Designing a minibinder for a DUF4259 protein

The target is a DUF4259 domain-containing protein from Amycolatopsis. Its binding site is mostly helical, with a few loops, and mixes hydrophobic side chains with acidic and basic ones.

Target sequence: MTVPDREQVARTWTELISGAITRSAAHAWAVRWVEDEPERVTDPMTGSALLHLHGFDQACTADGLVGPGASTDWLHSEADIAAAFTHWQTATAEFDRNPAGYRAKARERALELLREERAGGGQSS

Starting binder, 66 residues in three helices: MPRRRLERFLRSFRRQLTKKADLDEEELEALYELVEKKVEEVRAAGGSDRDAAAVFFAVYERIFFR

Backbone model:
């Protein structure tokens, strides 16, 4: 019932890295806050962590977005899960130090993505 | 009702973009249309609701984590 905070999401992510919980358990815990009650998660960095924990149980398919593998290959390796936690910790510190700068950089990357798709998509066939 | 679950996920994703990317409404709509196009390609290939959610997560990672 209680909305997770940064300490709880960091603990859950650490438990996933250590193997104390499974990817399926992390997903099941996060799904309420990602799919059912996202508006209650007011801290964007907590929301960010929940979105990751929700997604680590995804498998990579042969026609998936990320890369080659059998249908049972994980989209995120164990190394990817650990690296994403490090990136999340760094991003959270940056956000707390300069939230406007953090948002501006994210906006620039989103606009760059749109420009890339327009350039490539204009010749789509 | 598989569409209802995907719609709830999309609201959370849009909320994250609004809170963290400082995009205006037109920019959000353009990005959303791009993601919808990618999701339709996955569904045409026989993808599940989980596969569609992976598309949104991949876009999210490119914006916020490279």
């Amino acid at each position: 019932m209680t909305v997770p905070d940064r300490e709880q999401v960091a603990r859950t992510w650490t438990e996933l890295i250590s193997g104390a919980i499974t990817r399926s358990a992390a997903h099941a815990w996060a799904v309420r806050w990602v799919e059912d009650e996202p508006e209650r998660v007011t801290d964007p960095m907590t929301g960010s962590a929940l979105l990751h924990l929700h997604g680590f149980d995804q498998a990579c398919t042969a026609d998936g977005l990320v890369g080659p593998g059998a249908s049972t290959d994980w989209l995120h390796s164990e190394a990817d899960i650990a690296a994403a936690f490090t990136h999340w910790q760094t991003a959270t510190a940056e956000f707390d130090r300069n939230p406007a700068g953090y948002r501006a950089k994210a906006r620039e990357r989103a606009l760059e993505l749109l420009r890339e798709e327009r350039a490539g998509g204009g010749q789509s066939s | 009702m598989p569409r209802r679950r995907l719609e709830r996920f999309l609201r959370s994703f849009r909320r994250q973009l609004t809170k963290k990317a400082d995009l205006d409404e037109e920019e959000l709509e353009a990005l959303y249309e791009l993601v919808e196009k990618k999701v339709e390609e996955v569904r045409a290939a026989g993808g599940s609701d989980r596969d569609a959610a992976a598309v949104f997560f991949a876009v999210y990672e490119r914006i916020f984590f490279r």

Each candidate makes one replacement in the incumbent, the best design so far. All structures and effects on binding here are computational predictions, not measurements.

Problem: True or false: L23H, in a binder loop, weakens binding.

Solution: True, predicted binding is weaker. Leu23 rests against target Arg107 and Ala110, and a polar histidine may suit that spot poorly. The candidate cannot be placed reliably on the target, so its contacts are unknown.

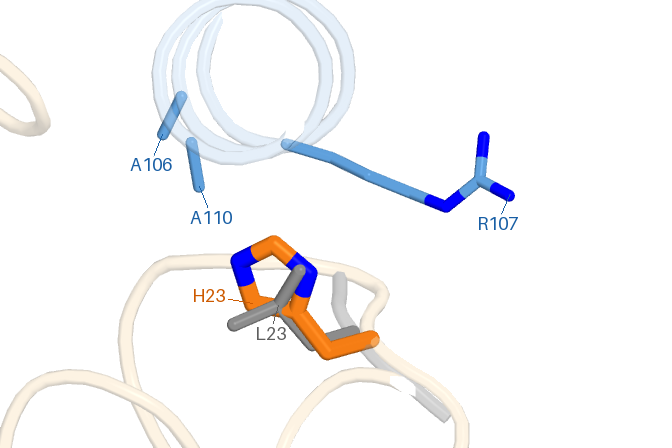
L23H, with the old side chain gray, the new one orange, and target Ala106, Arg107 and Ala110 blue. These views use one predicted model apiece and draw its polar contacts as dashes; the text goes by what most predictions agree on, which may be fewer bonds.

Problem: You are deciding whether to order the Y60M variant, altered in the binder's third helix. Does it bind the target better or worse than the incumbent?

Solution: Neither, the prediction is about the same, and the incumbent stays. Tyr60 hydrogen-bonds to target Ser48 and touches Leu51 and His52. Methionine keeps only the Leu51 contact, which suggests the hydrogen bond is dispensable.

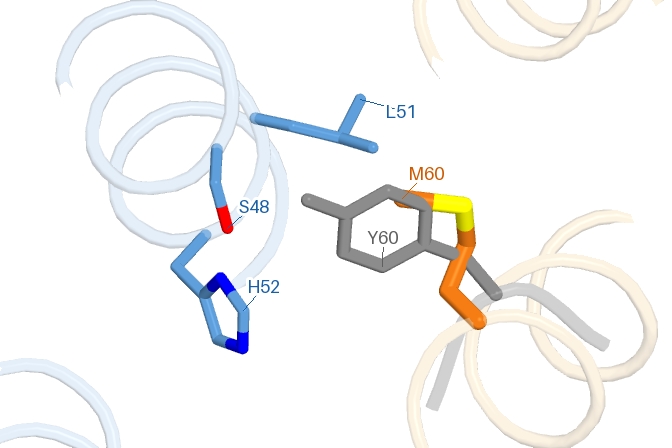
Y60M beside target Ser48, Leu51 and His52.

Problem: F64Y, near the binder's C-terminus, would impair recognition of the target. True?

Solution: True, modelled recognition suffers. Phe64 lies against target Tyr102 and Ala106. Tyrosine keeps Ala106 but trades the Tyr102 packing for a backbone hydrogen bond, so the added hydroxyl may disturb a nonpolar fit.

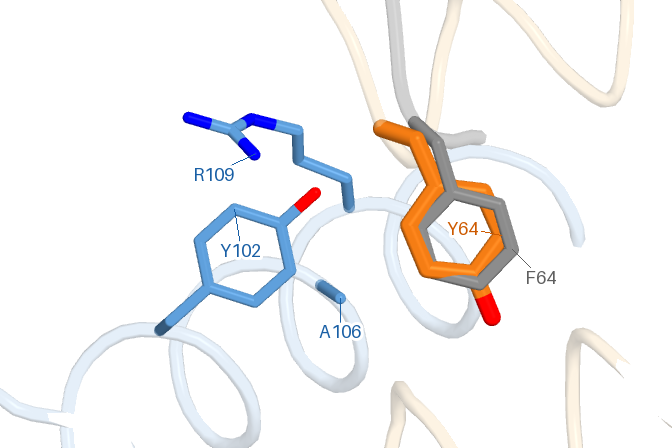
F64Y beside target Tyr102, Ala106 and Arg109.

Problem: True or false: F57A, in the third helix, makes a weaker binder.

Solution: False; computed binding barely shifts. Alanine gives up the ring's contact with target His76, and binder Tyr60 loses target His52. Neither contact seems essential in this design, and the incumbent stays.

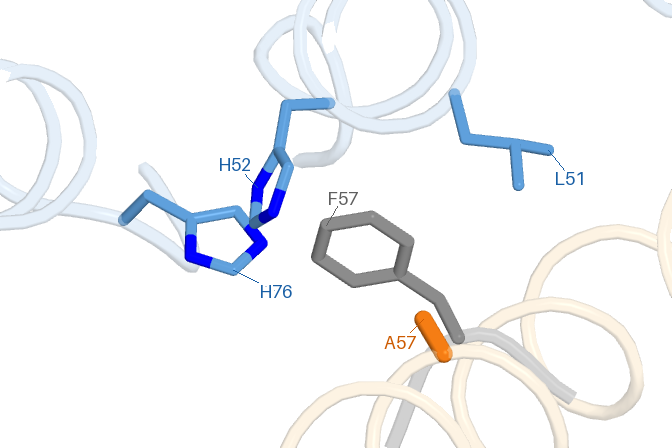
F57A near target Leu51, His52 and His76.

Problem: Suppose you could order K20E, at the end of the first helix. Would it bind better or worse than the incumbent?

Solution: Far better, by prediction, and it becomes the incumbent. Lys20 touches target Pro44 and Tyr102 and hydrogen-bonds to Ser48. Glutamate both touches and hydrogen-bonds to Tyr102, while binder Gln16 and Asp51 gain hydrogen bonds to the target's Pro44 backbone and Gln58, respectively. Removing a positive charge near target Arg103 may be part of the benefit.

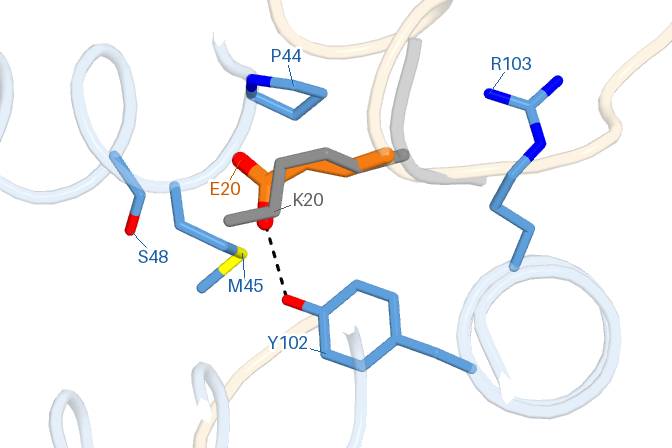
K20E among target Pro44, Met45, Ser48, Tyr102 and Arg103.

Problem: R8E, in the first helix, would impair recognition. True?

Solution: True, recognition is expected to decline. Arg8 leans on target Glu35 and forms a salt bridge with Asp36. Glutamate instead brings a negative charge close to Glu35, which probably repels it. The binder shifts, and its Arg5 also loses a salt bridge to Glu35.

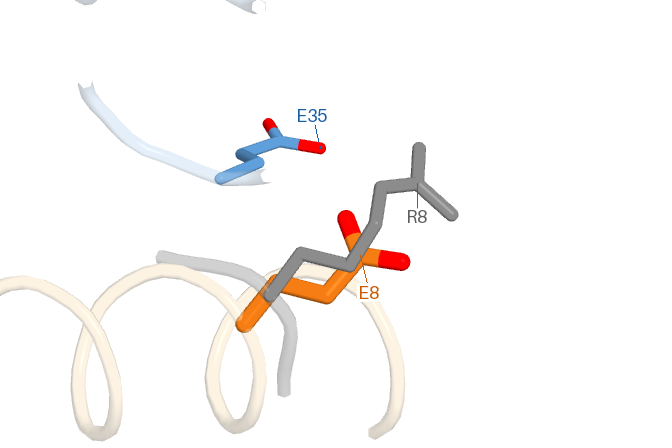
R8E near target Glu35, with the old binder overlaid on the new pose.

Problem: True or false: L31N, in the second helix, weakens binding.

Solution: True, and the predicted loss is large. Both side chains touch target Leu114, but asparagine's polar amide is probably a poor partner for that hydrophobic surface. Other contacts go, including the packing of binder Glu20 against target Tyr102.

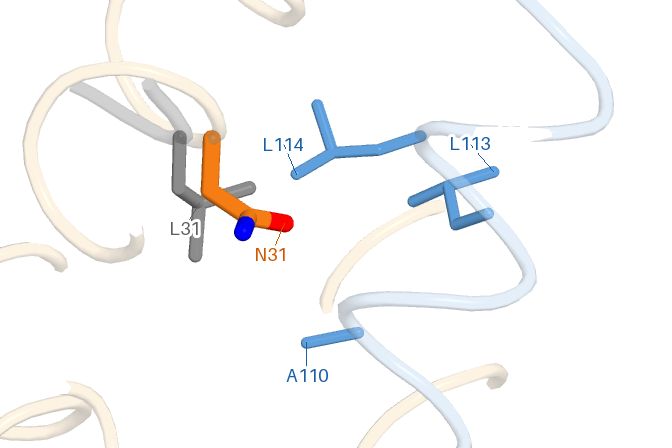
L31N facing target Ala110, Leu113 and Leu114.

Problem: Does the candidate with S12D, in the first helix, bind better or worse than the incumbent?

Solution: Worse; modelled binding drops. Ser12 hydrogen-bonds to the backbone of target Val34 and nestles against Val34 and Pro38. Aspartate still touches Val34 but loses the hydrogen bond and sits near target Glu35, a likely repulsion. The pose moves, and binder Arg5 and Arg8 lose their salt bridges.

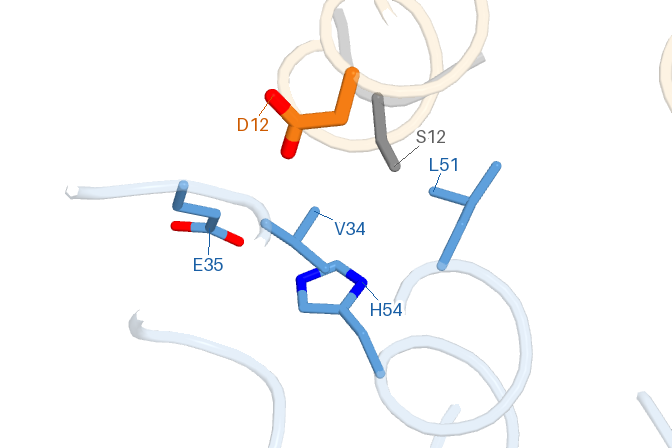
S12D near target Val34, Glu35, Leu51 and His54, with the old binder overlaid on the new pose.

Problem: E27R, in the second helix, would harm recognition. True?

Solution: True, computed recognition is poorer. Glu27 forms a salt bridge with target Arg107 and touches Leu111. Arginine keeps the Leu111 contact but sets two positive charges side by side, which points to charge as the cause.

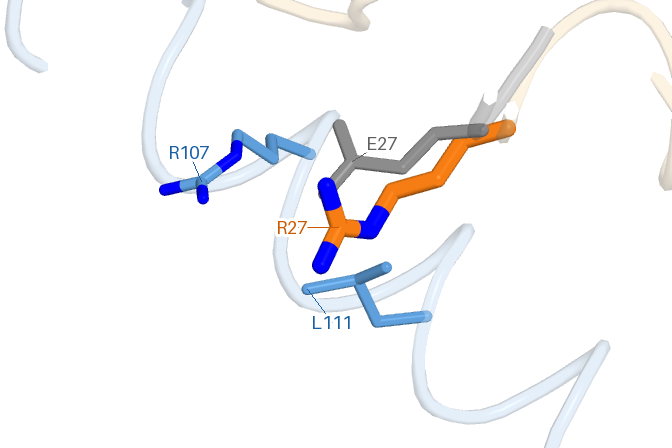
E27R beside target Arg107 and Leu111.

Problem: True or false: G46W, in a binder loop, makes a weaker binder.

Solution: True, it is predicted to be weaker. Gly46 only grazes target Pro68, tryptophan finds no lasting partner, and binder Asp51 loses its hydrogen bond to target Gln58. The loop may need glycine's flexibility, though the contacts do not settle this.

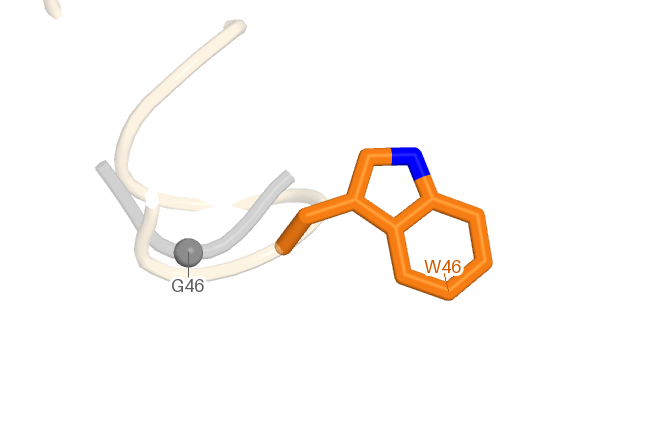
G46W, with the old binder overlaid on the new pose and no target residue near enough to draw.

Problem: If you ordered A53E, in the third helix, should you expect better or worse binding?

Solution: Better; predicted binding improves, and A53E joins K20E in the incumbent. Ala53 has no stable target contact, whereas glutamate lies near the like-charged target Glu35. Binder Ile63 gains contact with target Leu113, but binder Asp51 loses its hydrogen bond to target Gln58. These contacts do not readily explain the gain.

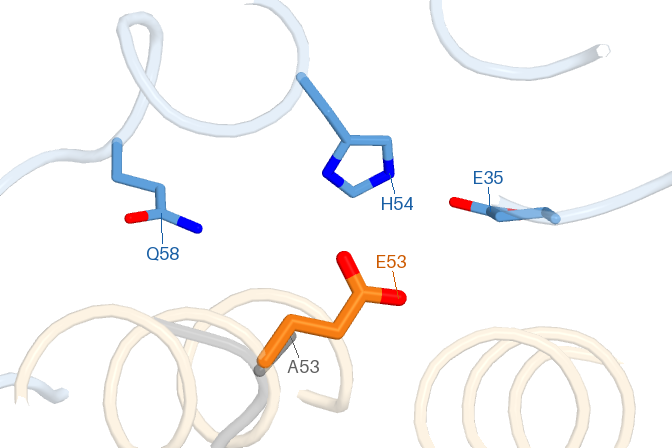
A53E near target Glu35, His54 and Gln58.

Problem: I63L, in the third helix, would impair recognition. True?

Solution: Not true; modelled recognition holds steady, and the incumbent stays. Ile63 sits against target Ala106, Ala110 and Leu113. Leucine keeps Ala110 and makes a backbone hydrogen bond to target Arg109. New contacts elsewhere may offset the lost packing.

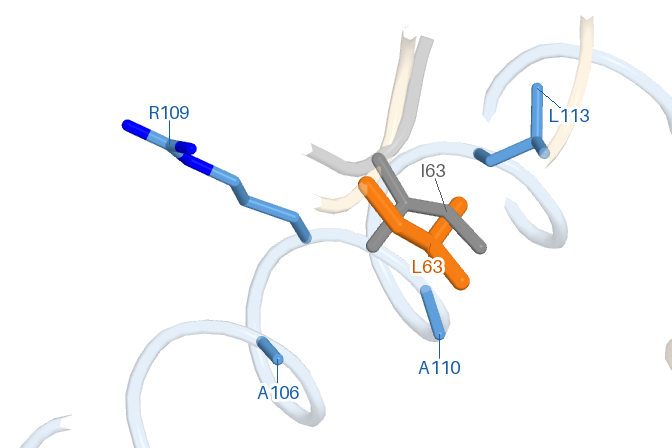
I63L among target Ala106, Arg109, Ala110 and Leu113.

Problem: True or false: E20M, in the first helix, weakens binding.

Solution: False; predicted binding hardly changes, so Glu20 stays. Methionine gives up the hydrogen bond to target Tyr102 but lies against Pro44, Met45, Ser48 and Tyr102. Broader packing may compensate, or the earlier gain may owe more to removing lysine than to adding glutamate.

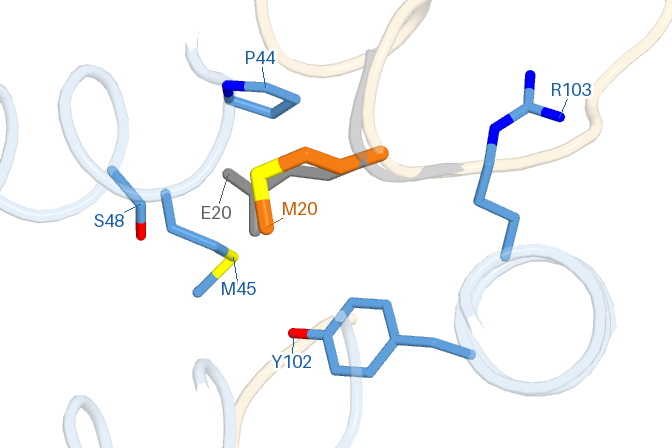
E20M among target Pro44, Met45, Ser48, Tyr102 and Arg103.

Problem: Does the candidate with Y60L, in the third helix, bind better or worse than the incumbent?

Solution: Worse; computed binding falls. Tyr60 hydrogen-bonds to target Ser48 and touches Leu51, and leucine holds neither. Methionine, tolerated in the starting design, keeps Leu51, so reaching that residue may be what counts.

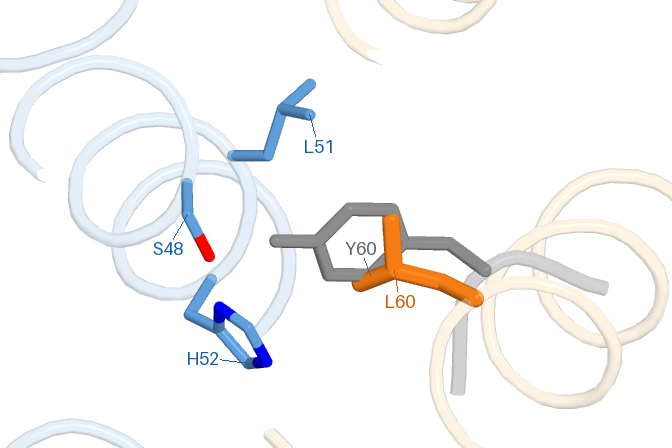
Y60L near target Ser48, Leu51 and His52.

Problem: F57M, in the third helix, would harm recognition. True?

Solution: Not true; recognition is predicted to improve, and the replacement is carried forward. Phe57 by now touches target Leu51 and His52, as does methionine. Binder Ser12 gains packing with target Val34, while binder Phe9 loses target Leu51. A flexible chain may settle here better than a ring, although the contacts give no clear reason.

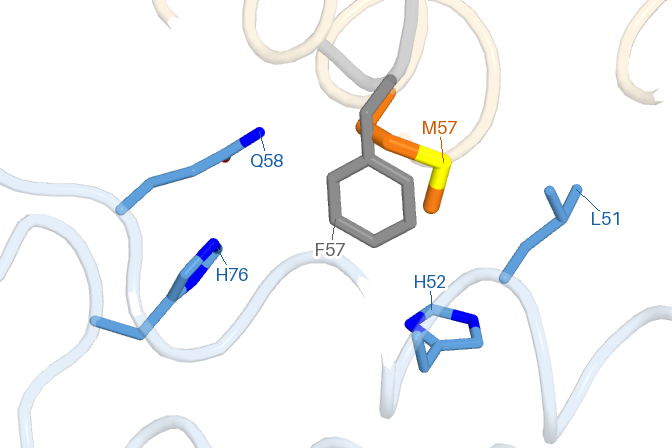
F57M near target Leu51, His52, Gln58 and His76.

Problem: True or false: R50D, in the third helix, weakens binding.

Solution: True, expected binding is weaker. Arg50 forms a salt bridge with target Asp57 and hydrogen-bonds to the His54 backbone. Aspartate loses both, probably because it is short and negative, and keeps only a backbone hydrogen bond to target Gln58. Binder Phe9 also loses target Val34 and His54.

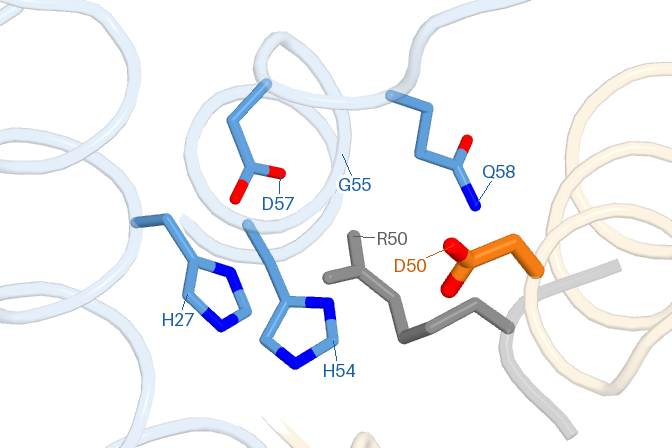
R50D near target His27, His54, Gly55, Asp57 and Gln58.

The best design carries K20E, A53E and F57M. It is predicted to bind far better than the start, with a confidently modelled interface.

Final sequence: MPRRRLERFLRSFRRQLTKEADLDEEELEALYELVEKKVEEVRAAGGSDRDAEAVFMAVYERIFFR

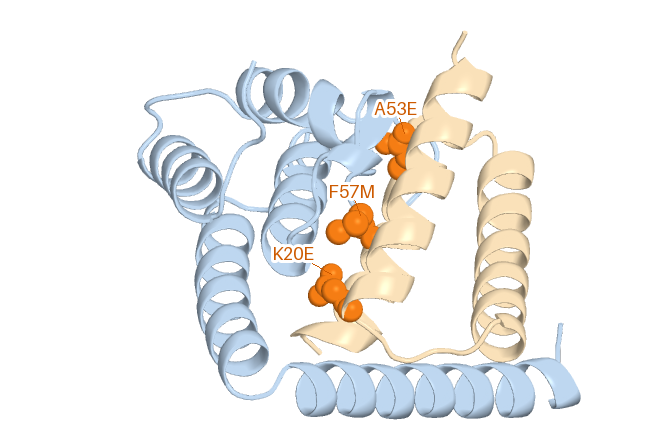
The final complex, with the target pale blue, the binder pale orange, and the K20E, A53E and F57M side chains as orange spheres.

For this target, the predictions favor complementary charges on all three binder helices: Arg8 facing target Asp36, Glu27 facing target Arg107, and Arg50 facing target Asp57. They also favor a small, neutral Ser12 against the target's Val34 backbone. Binder position 20, beside target Tyr102, does far better with glutamate than lysine, and methionine serves about as well as glutamate. Binder Glu53 is preferred to alanine for unclear reasons.

For packing, the predictions favor binder Leu23, Leu31 and Phe64 along the target helix that runs from Tyr102 past Leu114, with isoleucine or leucine at position 63. Over target Leu51, they prefer methionine at binder position 57 and a far-reaching side chain, tyrosine or methionine, at 60. They argue against reversing the paired charges, placing aspartate at 12, adding polarity at 23, 31 or 64, and putting tryptophan in place of the loop's Gly46.